Side-chain substitutions in a nanobody directed at a 2Fe-2S ferredoxin-type protein

A helix-borne phenylalanine, close to a cysteine-bearing loop, marks the site examined here on a 2Fe-2S ferredoxin-type domain-containing protein from a Planctomycetota bacterium. None of the binders was made or assayed, and all structures and binding effects are predictions.

Target sequence: MSKITVISATETKVAEGNGSLLEVCYDHDLPIPFGCQSGKCGICTVKVVDGKLAETSRSEAAILEAFDCGEGVRLACQAHVAGDVVLEPING

Starting nanobody: QVQLQESGGGLVQAGGSLRLSCAASGRTYSLAGMGWFRQAPGKEREFVATIVWIGSRTYYTDSVKGRFTISRDNAKNTVYLQMNSLKPDDTAVYYCAALRSLLVDLRDEENYDYWGQGTQVTVSS

Structure prediction before any mutation:
Amino acid sequence: MSKITVISATETKVAEGNGSLLEVCYDHDLPIPFGCQSGKCGICTVKVVDGKLAETSRSEAAILEAFDCGEGVRLACQAHVAGDVVLEPING
Amino acid sequence: QVQLQESGGGLVQAGGSLRLSCAASGRTYSLAGMGWFRQAPGKEREFVATIVWIGSRTYYTDSVKGRFTISRDNAKNTVYLQMNSLKPDDTAVYYCAALRSLLVDLRDEENYDYWGQGTQVTVSS
Repeated sequence: MSKITVISATETKVAEGNGSLLEVCYDHDLPIPFGCQSGKCGICTVKVVDGKLAETSRSEAAILEAFDCGEGVRLACQAHVAGDVVLEPING
Repeated sequence: QVQLQESGGGLVQAGGSLRLSCAASGRTYSLAGMGWFRQAPGKEREFVATIVWIGSRTYYTDSVKGRFTISRDNAKNTVYLQMNSLKPDDTAVYYCAALRSLLVDLRDEENYDYWGQGTQVTVSS
């Protein structure tokens, strides 16, 4: 179990979880917006403020690079927990 | 399955400002970005600006850079185009457009899946 902190525009919320970040967010009502949940819309974009998530897949990395999102940016719906992390949603 | 409704057009003097709004309704969860195109009389429709959800990235045609700002209100499913320092050459019907896929040329109108009816912007000298 890892500590996941989400710092949104309106609140900071903390949960403990592992595995799929999408499922952890859904189970704990973390304040990250989701849309397609398949890595195609980008609404779930987060900045990793501290810690790290599991290694970025080739497809996720390609789309993030194509839009010049910068280092430390991930698609939350495609990410997996890999330790304690602090996240900041870019769209929310 | 997505409807787009523009508002905020009108008549303004050169050097003035307008803010266009585009409200999206329907199956908005399928969208990956929204933007603006414009068509002046007798000309082809041209790209103005787009905001995509990924990284909240914005793109502009060169002639509007520094004068126009595209932004999004997540809570309202609404995209805005703040138009400052307006010139007579900005006179056109402005169309809101939405796209479902991020792996496309954002400047190509054929890649946008949904379109609004348009709103007239007229800039007098």

Numbering runs sequentially along each chain rather than by an antibody scheme, and residues belong to the binder unless assigned to the target. At the start, Val52, Ile54 and Tyr59 of CDR2 and Leu102 of CDR3 gather around target Phe67. Trp53 lies against target Gly42 and Ile43, and framework Asn74 reaches target Asn91.

Step 1 changes Tyr29 to Arg in CDR1, where the tyrosine grazes target Gly35 and Cys36. Carrying this substitution, the binder is predicted to bind less well than the starting design, which remains the running best. Arg29 forms a hydrogen bond to the backbone of target Phe34, so the contacts do not explain the decline.

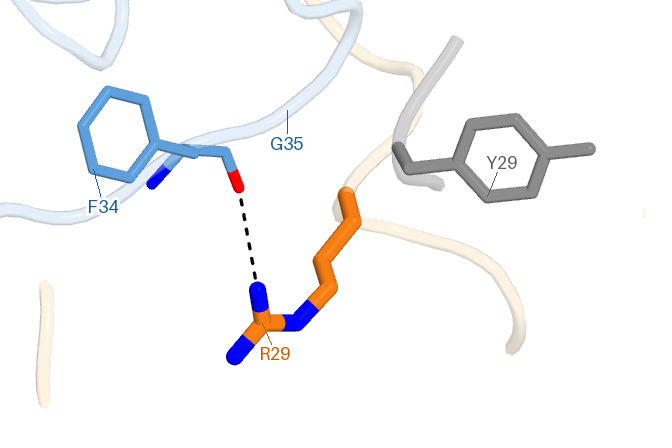
Tyr29 to Arg, with the old side chain in gray, the new one in orange, and target Phe34 and Gly35 in blue. Each close-up shows one of several predicted models, with close polar atoms joined by dashes; the text goes by what most predictions agree on, which may be fewer bonds.

In step 2, CDR2 is altered by Ile54 to Met, Gly55 to Tyr and Tyr59 to Val. Ile54 sits among target Gly42, Ile63, Leu64, Phe67, Cys69 and Leu75, the Gly55 backbone hydrogen-bonds to target Thr45, and Tyr59 rests on target Phe67. The modelled grip is greatly loosened, and the set is dropped. No reliable binding geometry emerges, perhaps because neighbouring anchors are disturbed together.

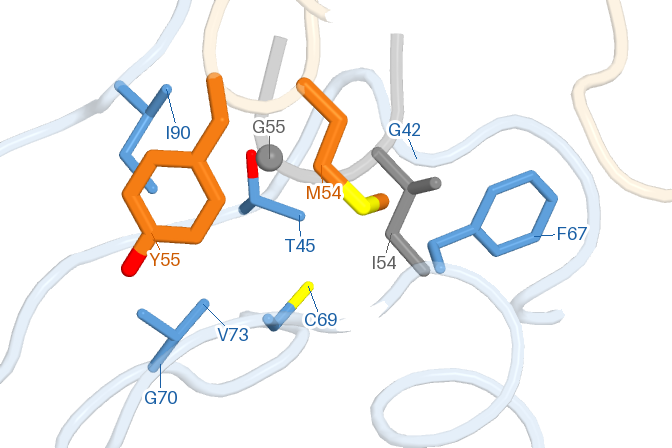
Ile54 to Met and Gly55 to Tyr, near target Gly42, Thr45, Phe67 and Cys69.

Step 3 combines Ala32 to Trp in CDR1 with Val52 to Asn and Gly55 to Thr. The original residues meet target Cys41, Phe67 and Thr45, respectively. In essence, the set pushes predicted binding sharply downward and is discarded. The variant cannot be placed with confidence. Crowding by tryptophan and a polar amide beside the target's aromatic ring are both possible causes.

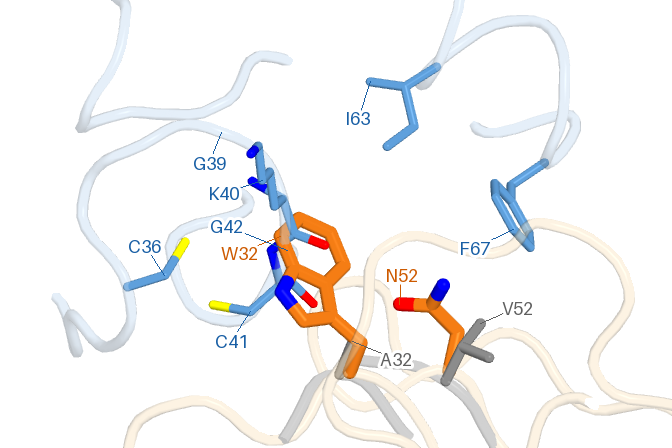
Ala32 to Trp and Val52 to Asn, overlaid on the earlier pose near target Cys41 and Phe67.

Step 4 makes Gly55 to Arg, Ser56 to Gly and Leu103 to Phe. Gly55 bonds to target Thr45, Ser56 brushes target Ile90 and Asn91, and Leu103 in CDR3 has no lasting contact. With these introduced, computed affinity falls steeply, and the running best stands. The binding geometry is uncertain, and no one substitution can be blamed.

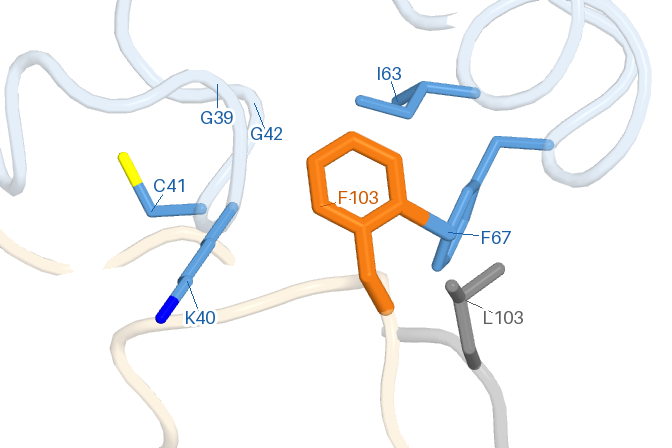
Leu103 to Phe, with target Lys40, Cys41, Ile63 and Phe67.

Step 5 changes Leu31 to Phe, Val52 to Leu and Ser56 to Tyr. Leu31 in CDR1 skims target Cys41, Val52 presses on target Phe67, and Ser56 lies near target Ile90 and Asn91. Our model suggests that the set severely hinders recognition, and it is not kept. No dependable complex results. Every replacement is larger, so crowding is plausible.

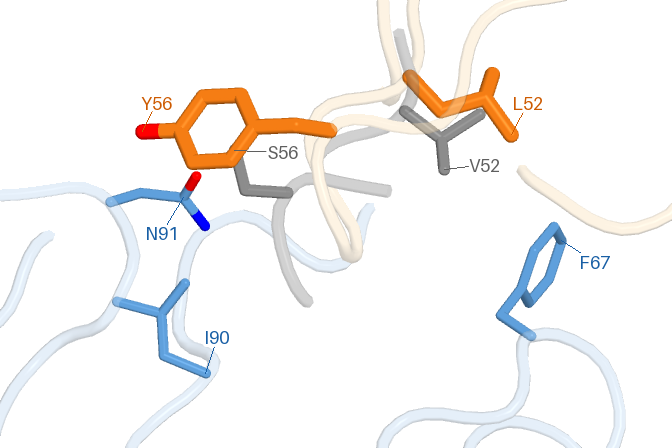
Ser56 to Tyr and Val52 to Leu, with target Phe67, Ile90 and Asn91.

Step 6 changes only Leu102 to Val, where the leucine spans target Cys41, Ile63 and Phe67. Carrying valine, the binder is strongly impaired in predicted binding relative to the running best, so leucine stays. The variant finds no clear position on the target. The shorter side chain probably cannot bridge the target's loop and helix.

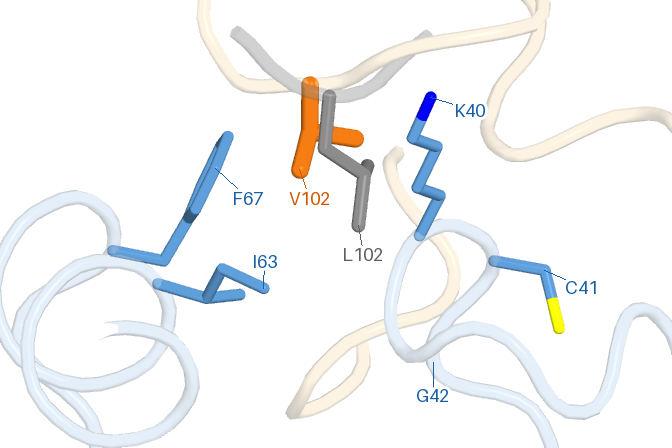
Leu102 to Val, facing target Cys41, Ile63 and Phe67.

In step 7, the binder is altered by Tyr59 to Ile, replacing the ring that lies on target Phe67. Its computed grip is much loosened, and tyrosine is retained. No trustworthy arrangement remains, which suggests that a branched aliphatic group cannot stand in for contact between aromatic rings.

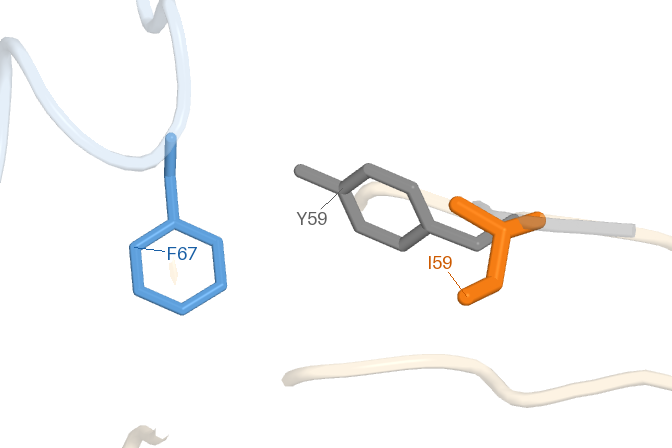
Tyr59 to Ile, beside target Phe67.

Step 8 combines Arg57 to Phe, Arg100 to Gln and Leu102 to Phe. Arg57 in CDR2 hydrogen-bonds to the backbone of target Phe67, Arg100 in CDR3 grazes target Lys40, and Leu102 spans target Cys41, Ile63 and Phe67. Overall, the set drives predicted binding far downward and is dropped. The complex is poorly defined, although a phenylalanine side chain cannot donate the arginine's hydrogen bond, which may contribute.

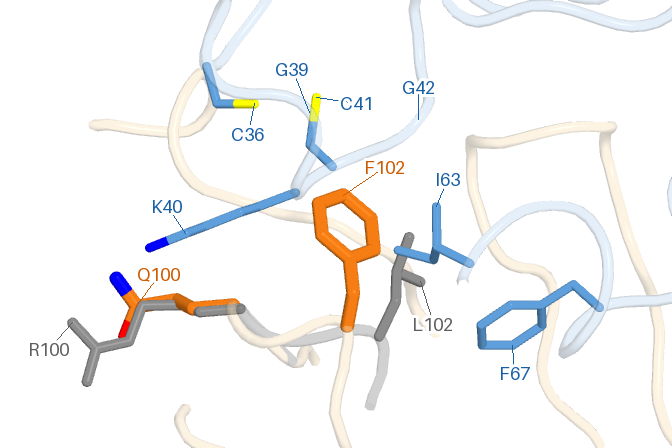
Leu102 to Phe and Arg100 to Gln, overlaid on the earlier pose near target Lys40, Cys41 and Phe67.

Step 9 makes Leu31 to Ile, Leu102 to Met and Leu106 to Val. Leu102 lies against target Cys41, Ile63 and Phe67, whereas Leu31 only brushes that cysteine and Leu106 that phenylalanine. With these introduced, expected affinity falls heavily, and none is kept. No reliable placement is found. Hydrophobic character is conserved throughout, so shape probably matters.

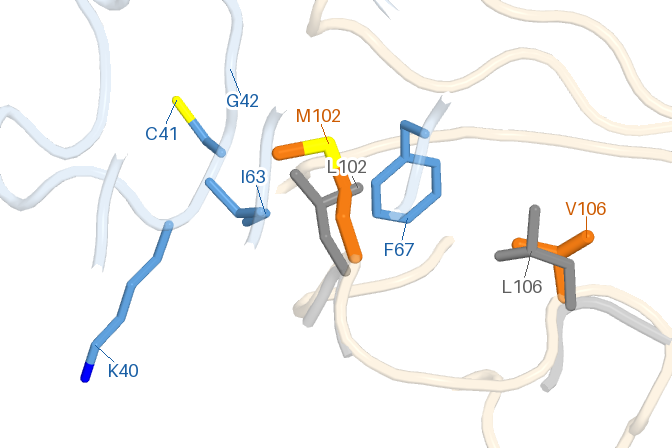
Leu102 to Met and Leu106 to Val, overlaid on the earlier pose near target Cys41, Ile63 and Phe67.

Step 10 changes Arg57 to Lys, Ser101 to Glu and Leu103 to Val. Arg57 bonds to the backbone of target Phe67, while neither CDR3 residue makes a persistent contact. Our model suggests that the set enhances recognition, and it becomes the running best. Lys57 lies against target Asp68 and bonds to its backbone, and Val103 grazes target Phe67. Glu101 rests against target Lys40 in a salt bridge, and Leu102 gains a backbone-to-backbone hydrogen bond with the same lysine. Closer engagement of this target loop is a likely reason, though no substitution is isolated.

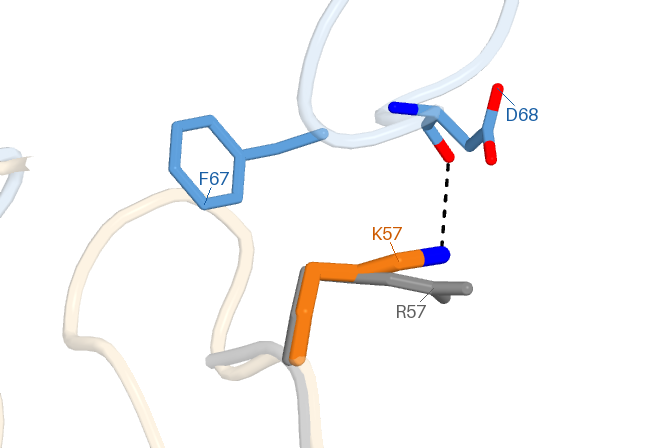
Arg57 to Lys, with target Phe67 and Asp68.

Step 11 combines Ser30 to Tyr, Trp53 to Thr and Tyr59 to Met. Ser30 in CDR1 skims target Cys41, Trp53 covers target Gly42 and Ile43 and bonds through its backbone to target Asn91, and Tyr59 meets target Phe67. Carrying these, the binder is predicted to bind far less well than the running best, and the set is dropped. Tyr30 reaches target Gly35, and Thr53 keeps the tryptophan's contacts while adding a bond to the backbone of target Cys41. However, Met59 disengages, Ile54 leaves target Gly42, and both the Gly55 hydrogen bond and the Glu101 salt bridge disappear. These losses apparently outweigh the gains.

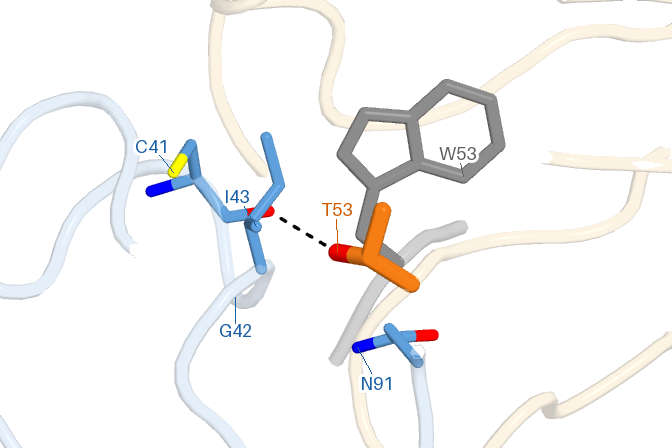
Trp53 to Thr, with target Cys41, Gly42, Ile43 and Asn91.

In step 12, the binder is altered by Leu31 to Trp, at a position in marginal contact with target Cys41. Its modelled grip is loosened, and the running best is unchanged. Trp31 only brushes target Cys41 and Ile43, while Trp53 gains contact with target Asn91 and Ile54 loses target Gly42. The bulky ring may shift its neighbours while adding little itself.

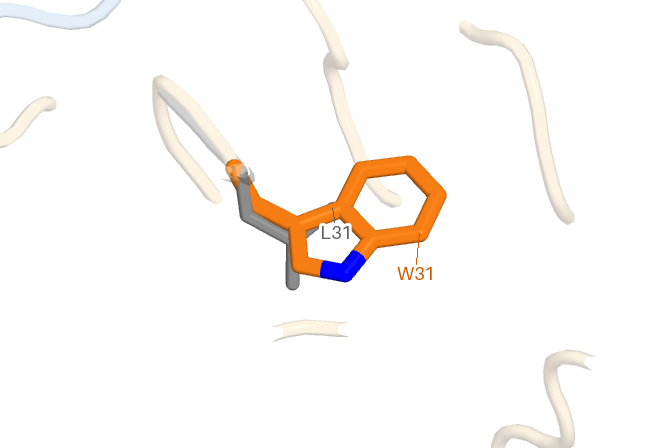
Leu31 to Trp, with no target residue near enough to be drawn.

Step 13 changes Tyr59 to Val alone, removing the ring next to target Phe67. Put simply, this pushes predicted binding downward, and it is not kept. Val59 makes no lasting contact, consistent with a need for the reach and flat face of tyrosine.

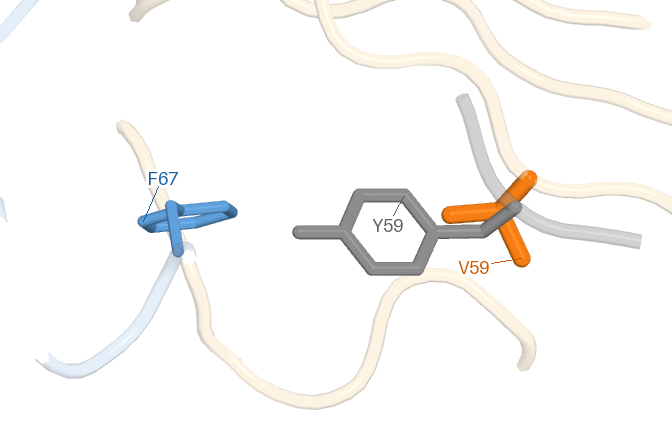
Tyr59 to Val, beside target Phe67.

Step 14 changes Leu31 to Thr, where the leucine grazes target Cys41. With threonine introduced, computed affinity rises, and the variant becomes the running best. Thr31 touches that cysteine just as lightly, and Glu101 loses its salt bridge to target Lys40, so the contacts do not account for the gain. A small polar residue may simply suit this edge of the interface.

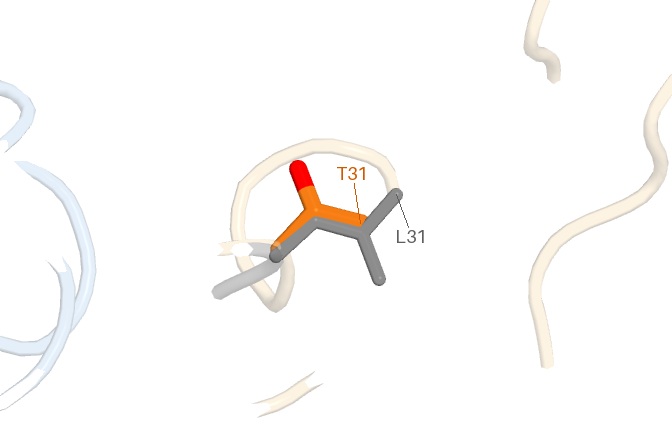
Leu31 to Thr, with no target residue within drawing distance.

Step 15 makes Trp53 to Tyr, Ile54 to Glu and Ser56 to Asp. Trp53 covers target Gly42 and Ile43, Ile54 occupies the patch around target Leu64 and Leu75, and Ser56 brushes target Ile90 and Asn91. Our model suggests that the set greatly hinders recognition, and it is discarded. No credible complex emerges. Placing a carboxylate among hydrophobic side chains is a probable cost, though it is not tried alone.

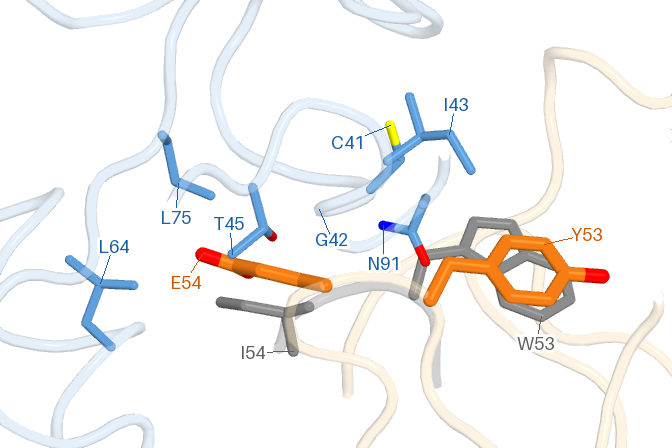
Ile54 to Glu and Trp53 to Tyr, overlaid on the earlier pose near target Gly42, Ile43, Leu64 and Leu75.

Step 16 combines Lys57 to Arg, Tyr59 to Leu and Leu102 to Ile. Lys57 bonds to the backbone of target Asp68, Tyr59 rests on target Phe67, and Leu102 contacts target Lys40, Cys41, Ile63 and Phe67. Carrying these, the binder is impaired in predicted binding, and the running best stands. Ile102 preserves the leucine's contacts, Arg57 bonds to the backbone of target Phe67, and both Arg57 and Leu106 lean on that residue. Leu59 disengages, however, and Ile54 loses target Gly42. Given the earlier single substitutions at position 59, the missing tyrosine is a likely contributor.

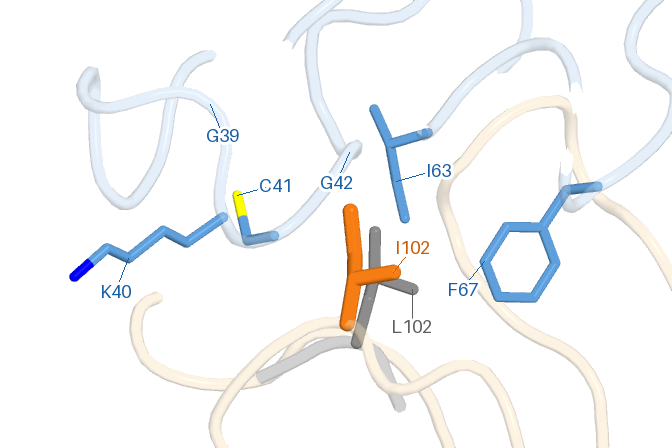
Leu102 to Ile, with target Lys40, Cys41, Ile63 and Phe67.

In step 17, the binder is altered by Tyr29 to Asn, Thr31 to Val and Ile54 to Leu. Tyr29 skims target Gly35 and Cys36, Thr31 skims target Cys41, and Ile54 fills the target's hydrophobic patch. The predicted grip is greatly loosened, and the set is dropped. Asn29 and Val31 remain marginal, and framework Arg72 gains a hydrogen bond to target Asn91. Leu54 misses target Leu64, Gly55 loses its bond to target Thr45, and Asn74 no longer lies against target Asn91. The different branching of leucine may unseat CDR2, although the other substitutions could share the blame.

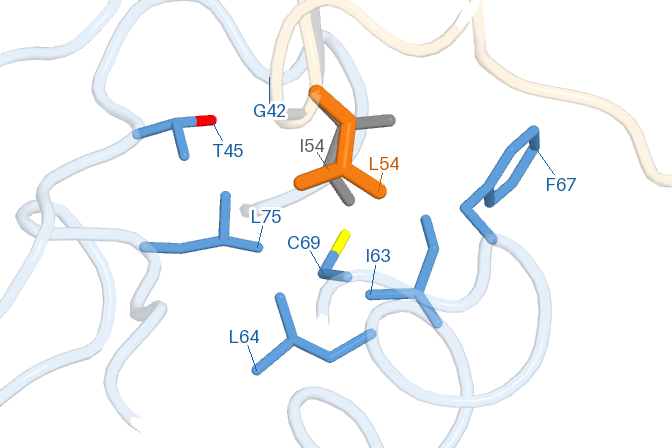
Ile54 to Leu, among target Thr45, Ile63, Leu64, Phe67 and Leu75.

Step 18 makes Tyr29 to Arg, Ser56 to Gly and Lys57 to Arg. Tyr29 grazes target Gly35 and Cys36, Ser56 grazes target Ile90 and Asn91, and Lys57 bonds to the backbone of target Asp68. In sum, the set pushes predicted binding upward and becomes the running best. Arg29 bonds to the backbone of target Phe34 and rests on target Ile43. Arg57 lies along target Phe67, Asp68 and Cys69, bonding to the target backbone at Phe67 and Asp68. Arg72 gains a bond to target Asn91, and Asn74 to the backbone of target Ile90, perhaps because Gly56 leaves more room. Arg29 alone is unfavourable in step 1, so either its effect depends on context or its companions compensate.

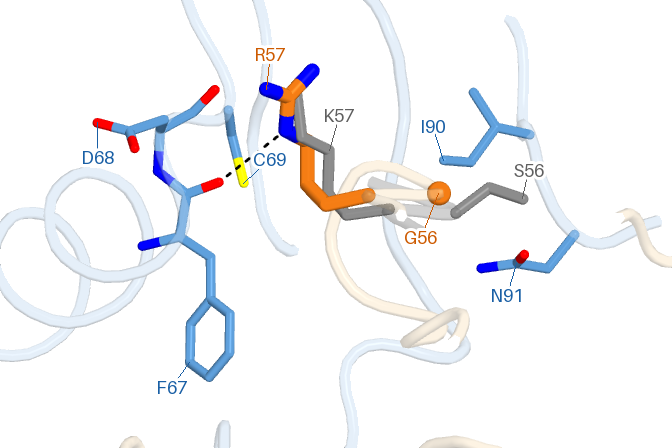
Lys57 to Arg and Ser56 to Gly, with target Phe67, Asp68, Cys69, Ile90 and Asn91.

Step 19 changes Arg29 to Phe, Gly56 to Ser and Leu102 to Phe. Arg29 engages target Phe34 and Ile43, Gly56 brushes target Ile90, and Leu102 bridges the target's loop and helix while bonding to target Lys40. With these introduced, computed affinity falls sharply, and none is kept. Phe29 only skims target Gly35 and Cys36, and Ser56 stays marginal. Phe102 adds contact with target Gly42 but lacks the backbone bond to target Lys40, from which Glu101 also withdraws. Ile54 loses target Gly42, and Asn74 its bond to target Ile90. The larger ring at 102 may displace CDR3, but its effect is not isolated.

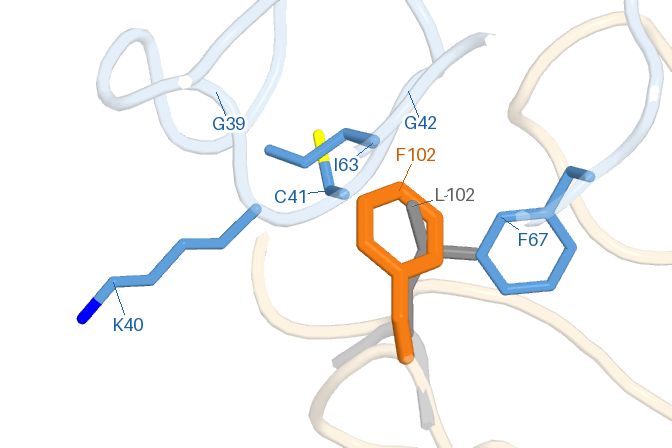
Leu102 to Phe, with target Lys40, Cys41, Gly42, Ile63 and Phe67.

The best design overall is that of step 18, which is predicted to bind far better than the start and has a confidently modelled interface. It carries Tyr29 to Arg, Leu31 to Thr, Ser56 to Gly, Ser101 to Glu and Leu103 to Val, with position 57 back at arginine.

Final nanobody: QVQLQESGGGLVQAGGSLRLSCAASGRTRSTAGMGWFRQAPGKEREFVATIVWIGGRTYYTDSVKGRFTISRDNAKNTVYLQMNSLKPDDTAVYYCAALRELVVDLRDEENYDYWGQGTQVTVSS

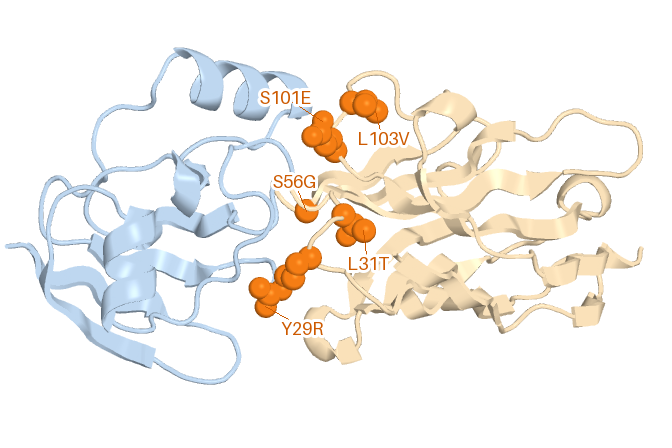
The whole final complex, with the target in pale blue, the binder in pale orange, and side chains that differ from the start as orange spheres.

The predictions favour a closely fitted hydrophobic group around target Phe67 and Ile63: a compact Val52, Ile54 reaching target Leu64 and Leu75, an aromatic Tyr59, and Leu102 extending to target Cys41. The best design also keeps Ala32, Trp53 and Gly55, although these are replaced only in combinations. Around this core, the predictions favour hydrogen bonds to the target backbone from Arg29, Arg57, Tyr59, Asn74 and the Leu102 main chain. Threonine suits position 31, Gly56 accompanies closer framework contact, and Glu101 lies against target Lys40 without apparently needing a salt bridge. The changes to avoid are aliphatic residues at 59, valine at 102 and tryptophan at 31, and, on the weaker evidence of combined substitutions, charge or altered shape at 54, any side chain at 55 and an aromatic ring at 102.